# Side-chain swaps in a nanobody against a Deinococcus RNA-binding protein

This site asks a binder to cover nonpolar side chains on a largely helical surface while accommodating the histidine, aspartate and arginine that lie among them. The target is an RNA-binding protein from an unclassified Deinococcus, possibly a single domain of it. All structures and binding effects described here are computed, and none has been measured.

Target sequence: AAAAHGFHDPHHVKPGVGEATRVFLRRRPAHLILRGENHPDTLHLLTLARQSGVPVTTQADLPYLAVATIAGGAE

Starting nanobody: QVQLVESGGGLVQAGGSLRLSCGASGTISSFVVIGWYRQASGKQRELVASIIFYDILLYADSVKGRFTISRDNAKNTVYLQMNSLKPEDTAVYYCKAQRFRGDPLYAYWGQGTQVTVSS

Folding the sequences together gives this model.
Amino acid sequence: AAAAHGFHDPHHVKPGVGEATRVFLRRRPAHLILRGENHPDTLHLLTLARQSGVPVTTQADLPYLAVATIAGGAE
Amino acid sequence: QVQLVESGGGLVQAGGSLRLSCGASGTISSFVVIGWYRQASGKQRELVASIIFYDILLYADSVKGRFTISRDNAKNTVYLQMNSLKPEDTAVYYCKAQRFRGDPLYAYWGQGTQVTVSS
């Protein structure tokens, strides 16, 4: 059976602007983490998150411009 | 290498309309995020409208129902139809195209076109 887990492990962390954008298009992420809220290359992610109710956290030392997390669940 | 050139800006009275065009020197069909951003004097750049992954349209709440983004892949052109313009729409409007071929991110910006809406 597909393992359903809403836990934070490496398989549920999607680093990078491209991967984060793909998550939004396939499903609703659990969280969006941005290096900065006003970075031009992630404004579409911020807009998507705000309009879909996805929590956004800013982390200035993030090694990627954006990271999305997903909850465990069915594929 | 892609170059983006905006046109169609200008001075218009409140309530009026403008259509912005963004022409590309290379194909835009491979770009995952393409659209329009604006920056008013003294403010941060904000998303206005974007086409994501071919057909998903994203609009800022402040422009929904008034602005329409579209593209013509054969002409390598993206358009922003702006209706019912308000003084708060005054800004420099930028075209942007992003692709996600691996990381790092590849993004291209135009030089911008001024839109001024007078009362």

Numbering runs sequentially along each chain, without an antibody scheme. Residues belong to the binder unless identified as the target's. Each trial modifies the running best, initially the starting nanobody, and is compared with it.

## Phe53 to Leu and Leu105 to Phe

Phe53 in CDR2 rests against target Thr21, Arg22 and Leu25, and Leu105 in CDR3 against target Val17 and Asp41. The complex bearing both swaps is predicted to be looser than with the running best. No reliable pose emerges. Both positions remain hydrophobic, so shape may matter at one or both.

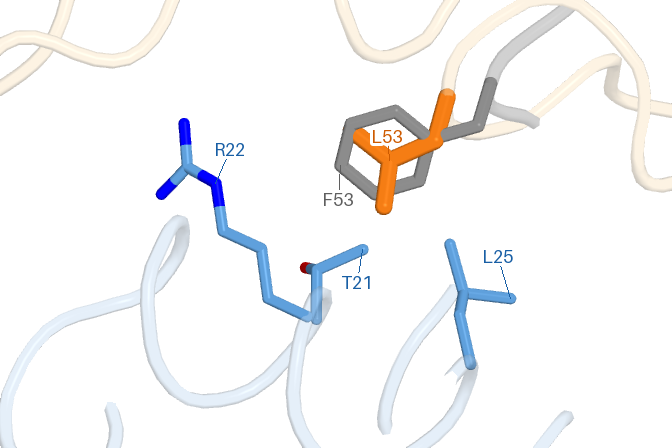
Phe53 to Leu beside target Thr21, Arg22 and Leu25, with the old side chain gray, the new one orange and target residues blue. Each close-up shows one of several predicted models, with close polar atoms joined by dashes; some don't hold up in repeat predictions, and the text doesn't count them.

## Tyr59 to Asn and Phe100 to Gln

Tyr59 in CDR2 hydrogen-bonds through its backbone to target Gln51. Phe100 in CDR3 covers target Val17, Gly18 and Thr21, with a backbone hydrogen bond to target Arg22. With these swaps, modelled binding drops sharply. The variant cannot be placed with confidence, and neither swap can be blamed individually.

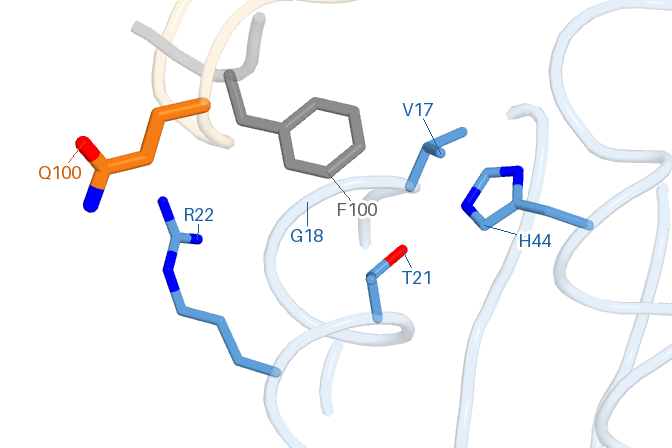
Phe100 to Gln, overlaid on the earlier pose, with target Val17, Gly18, Thr21, Arg22 and His44.

## Ile56 to Asn

Ile56 in CDR2 lies against target Leu25. For the Asn variant, predicted binding improves greatly, and it becomes the running best. Asn56 still meets target Leu25, while Phe100 loses touch with target Thr21. These contacts do not explain the gain, though a polar side chain may be better suited if the position is partly exposed to water.

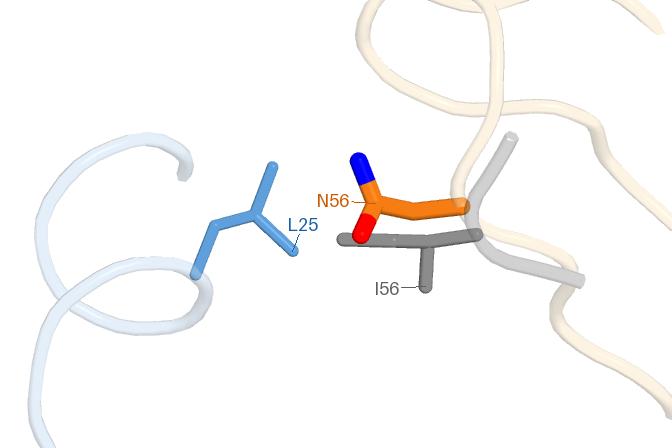
Ile56 to Asn beside target Leu25.

## Leu58 to Glu

Leu58 in CDR2 nestles against target His44, Thr47 and Leu48. Glu is predicted to make a much worse binder. Its pose is uncertain, but burying a carboxylate against this partly nonpolar patch would plausibly cost more in lost hydration than it returns.

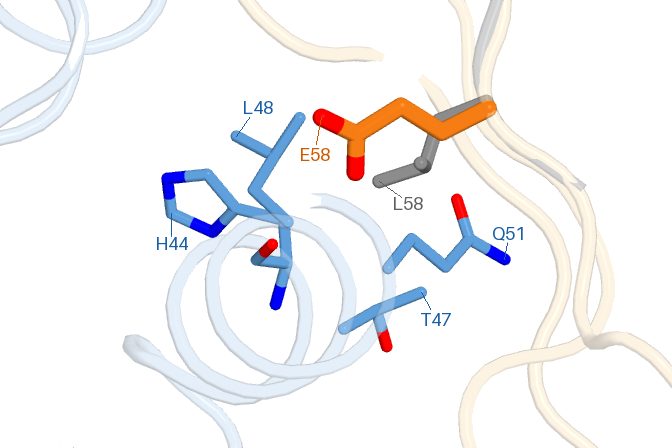
Leu58 to Glu, overlaid on the earlier pose, with target His44, Thr47, Leu48 and Gln51.

## Pro104 to Thr and Ala107 to Met

In CDR3, Pro104 has no persistent target contact and Ala107 only grazes target Asp41. The doubly swapped complex is expected to be much looser than with the running best. No dependable pose results. Met may crowd the target's aspartate, or Thr may reshape the loop.

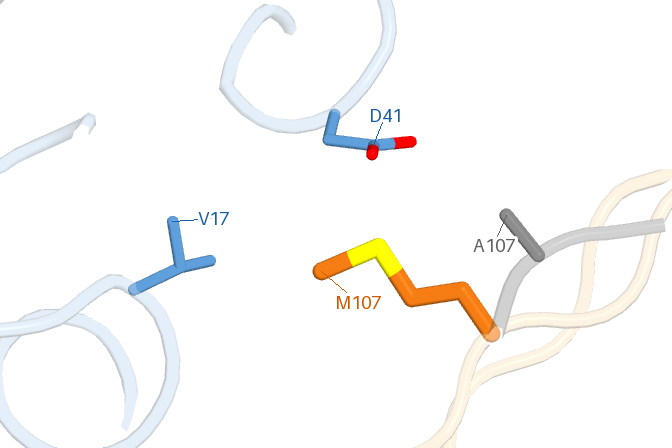
Ala107 to Met with target Val17 and Asp41.

## Val32 to Asp

Val32 in CDR1 makes no lasting contact with the target. With Asp, binding rises in the model, and the swap is carried forward. Asp32 also stays clear of the target, but Phe100 regains target Thr21 and reaches target His44. The benefit may therefore be indirect, arising from how the loops settle.

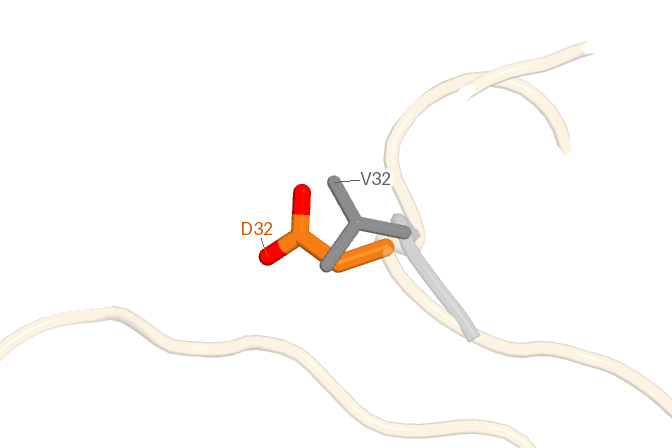
Val32 to Asp, with no target residue close enough to draw.

## Asp103 to Thr

Asp103 in CDR3 has no regular partner on the target. For the Thr variant, predicted binding is essentially unchanged, and the running best keeps Asp. Thr103 likewise finds no partner, and Lys96 loses its packing against target Asp41. The charge at position 103 appears to matter little in this design.

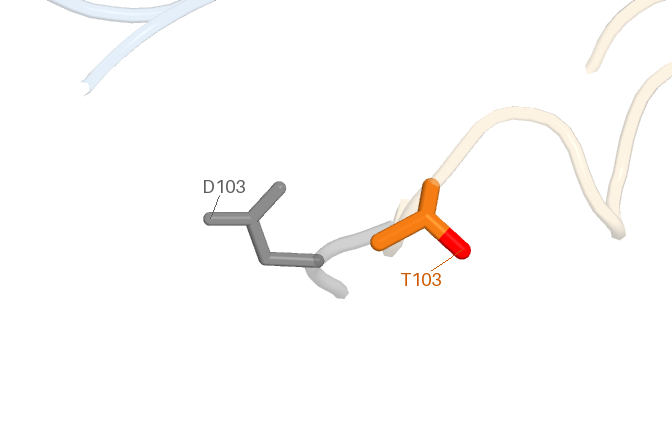
Asp103 to Thr, with the old binder overlaid on the new pose and no target residue close enough to draw.

## Leu58 to Trp

Leu58 contacts target His44, Thr47 and Leu48. Trp makes for a far worse binder by prediction. No trustworthy pose is found, and the indole may simply be too large. Together with the Glu result, this suggests that the position needs both nonpolar character and moderate size.

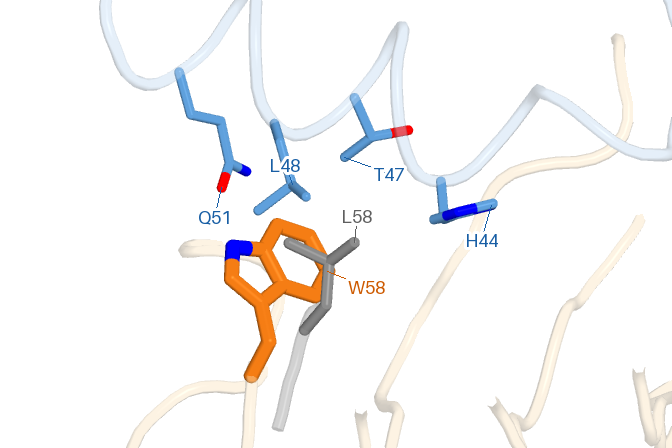
Leu58 to Trp with target His44, Thr47, Leu48 and Gln51.

## Asn56 to Ile

Asn56 touches target Leu25, and this swap restores the starting residue. The complex bearing Ile is computed to be looser, so Asn stays. Ile56 contacts the same leucine, leaving the difference unexplained by contacts. The preference for Asn thus persists with Asp32 present.

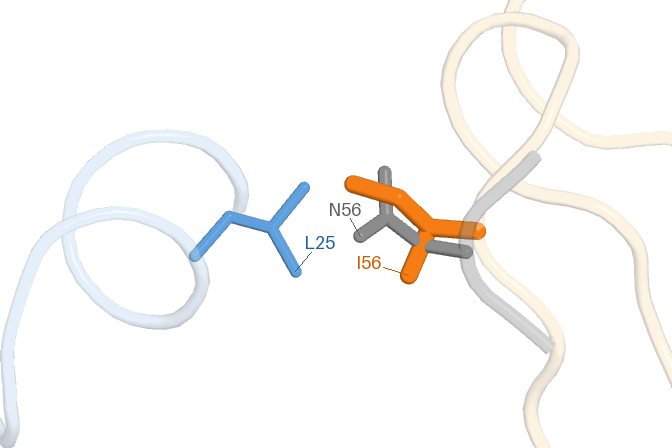
Asn56 to Ile beside target Leu25.

## Val33 to Trp and Phe53 to Asn

Val33 in CDR1 abuts target His44, and Phe53 spans target Thr21, Arg22 and Leu25. With both swaps, modelled binding falls steeply. The pose cannot be assigned reliably. Trp may clash near the histidine, and Asn may leave the helix poorly covered, but the pair does not separate these possibilities.

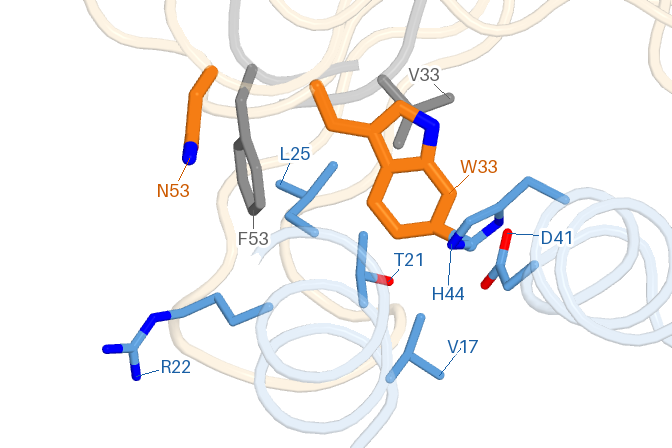
Phe53 to Asn and Val33 to Trp with target Val17, Thr21, Arg22, Leu25, Asp41 and His44.

## Pro104 to Gly and Ala107 to Ser

Pro104 lacks a consistent target contact, and Ala107 just brushes target Asp41. For this variant, predicted binding improves, and both swaps enter the running best. Ser107 hydrogen-bonds to target Asp41, while Gly104 has no steady contact. Asp103 now lies against target Tyr64, and Phe100 leaves target His44. A small hydroxyl suits a neighboring carboxylate and glycine may let the loop adjust, so the credit belongs to the pair.

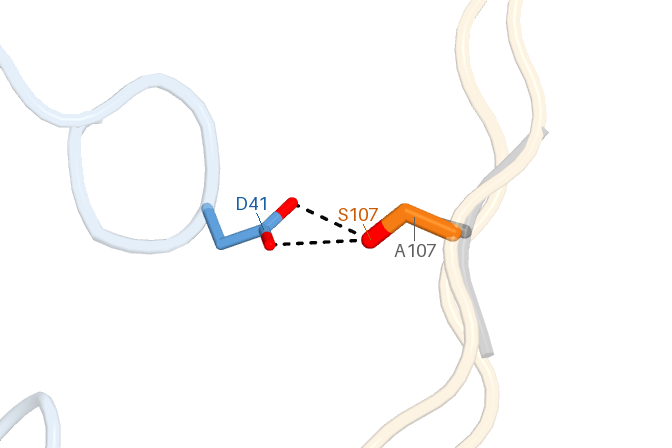
Ala107 to Ser beside target Asp41.

## Phe100 to Ser and Ser107 to Gln

Phe100 covers target Val17, Gly18 and Thr21, and Ser107 hydrogen-bonds to target Asp41. These swaps are expected to make a worse binder. Ser100 trades the ring's packing for a hydrogen bond to the backbone of target Gly18. Gln107 touches target Asp41 without a hydrogen bond, Gln98 gains packing there, and Asp103 leaves target Tyr64. Either the lost ring or the lost bond to the aspartate could account for the decline.

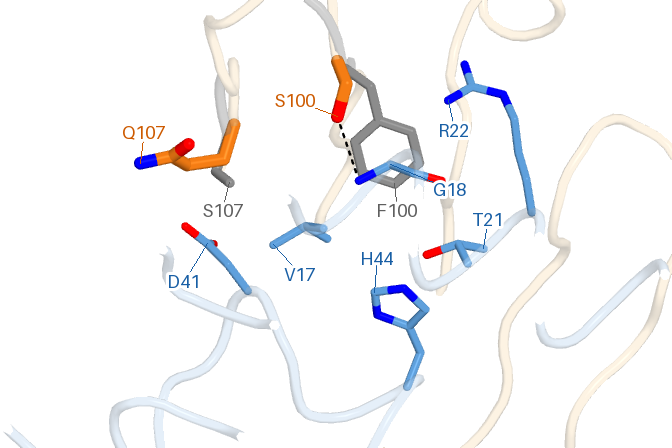
Phe100 to Ser and Ser107 to Gln with target Val17, Gly18, Thr21, Arg22, Asp41 and His44.

## Ile52 to Arg

Ile52 in CDR2 sits against target Leu25 and His44. The complex bearing Arg is predicted to be far looser than with the running best. No convincing pose is obtained. A long, charged side chain probably fits poorly where a compact hydrocarbon meets both residues.

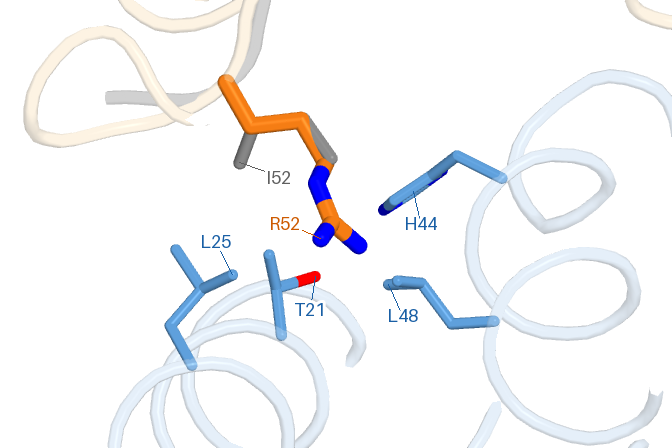
Ile52 to Arg, overlaid on the earlier pose, with target Thr21, Leu25, His44 and Leu48.

## Tyr59 to Gln and Phe100 to Glu

Tyr59 bonds through its backbone to target Gln51, and Phe100 lies over target Val17, Gly18 and Thr21. With these swaps, binding holds about steady in the model, and neither is kept. Gln59 preserves the backbone bond, while Glu100 hydrogen-bonds to the backbone of target Gly18. Lys96 exchanges its hydrogen bond to target Pro40 for packing, and Gln98 gains packing on target Asp41. Ile52 loses target Leu25, and Asp103 loses target Tyr64. Gains and losses may cancel, and in this combination neither aromatic ring appears essential.

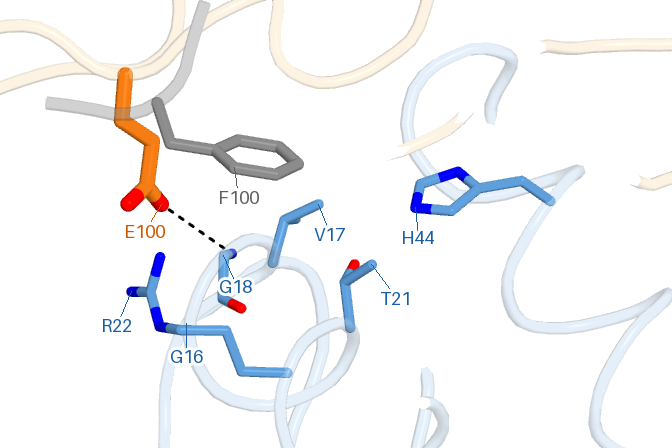
Phe100 to Glu with target Gly16, Val17, Gly18, Thr21, Arg22 and His44.

## Gln98 to Met

Gln98 in CDR3 hydrogen-bonds to the backbone of target Asp41. For the Met variant, predicted binding persists largely unchanged, and Gln is retained. Met98 rests against that aspartate, Lys96 switches from hydrogen bonding to packing at target Pro40, and Val33 loses target His44. The new packing may offset the lost interactions.

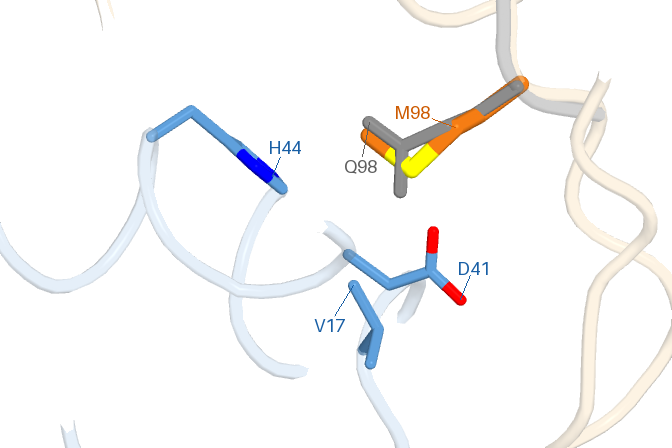
Gln98 to Met with target Val17, Asp41 and His44.

## Asn56 to Ser

Asn56 adjoins target Leu25. Ser makes for a binder of about the same predicted strength, so Asn remains. Ser56 keeps the leucine contact. Taken with the Ile results, this suggests a preference for a small polar residue, with no specific need for an amide.

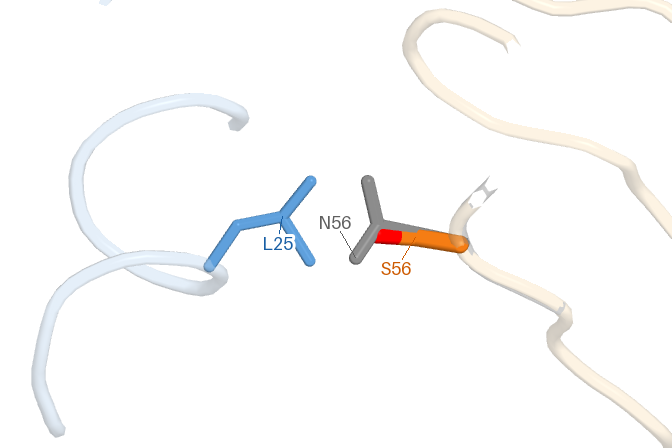
Asn56 to Ser beside target Leu25.

## The final design and what the target favors

The overall best carries Val32 to Asp, Ile56 to Asn, Pro104 to Gly and Ala107 to Ser. It is predicted to bind far better than the starting nanobody, with a confidently modelled interface.

Final nanobody: QVQLVESGGGLVQAGGSLRLSCGASGTISSFDVIGWYRQASGKQRELVASIIFYDNLLYADSVKGRFTISRDNAKNTVYLQMNSLKPEDTAVYYCKAQRFRGDGLYSYWGQGTQVTVSS

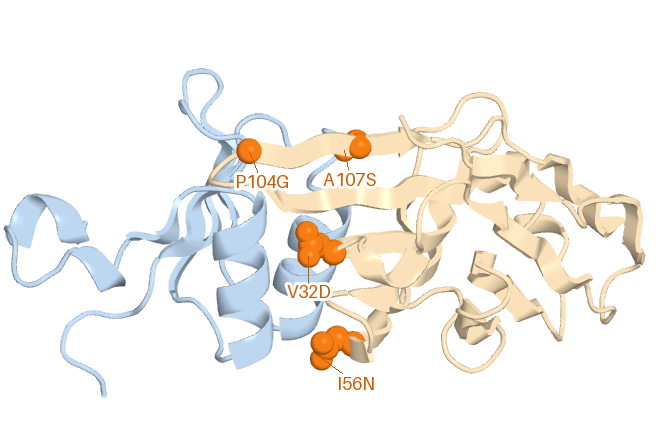
The final complex, with the target pale blue, the binder pale orange and side chains that differ from the start as orange spheres.

The predictions favor closely fitted nonpolar side chains against the target's helices: Ile52 on target Leu25 and His44, and Leu58 on target His44, Thr47 and Leu48. Val33, Phe53 and Leu105 also seem worth keeping, although they were changed only in pairs. Phe100 covers target Val17, Gly18 and Thr21, but Glu is tolerated there alongside Gln59. Position 56 favors Asn or Ser despite its leucine neighbor.

Around target Asp41, the favored design supplies a salt bridge from Lys96 and hydrogen bonds from Gln98 and Ser107, with Met an acceptable alternative at 98. Ser107 is favored together with Gly104, and Asp32 helps without touching the target. The framework adds untested contacts: Tyr37 and Leu47 with target Leu43, Gln44 with target Asn38, Asp61 with target Gln51, and Trp109 with target Pro40.

The predictions argue against Arg at 52, Glu or Trp at 58 and Ile at 56 and, more tentatively, against long side chains at 107.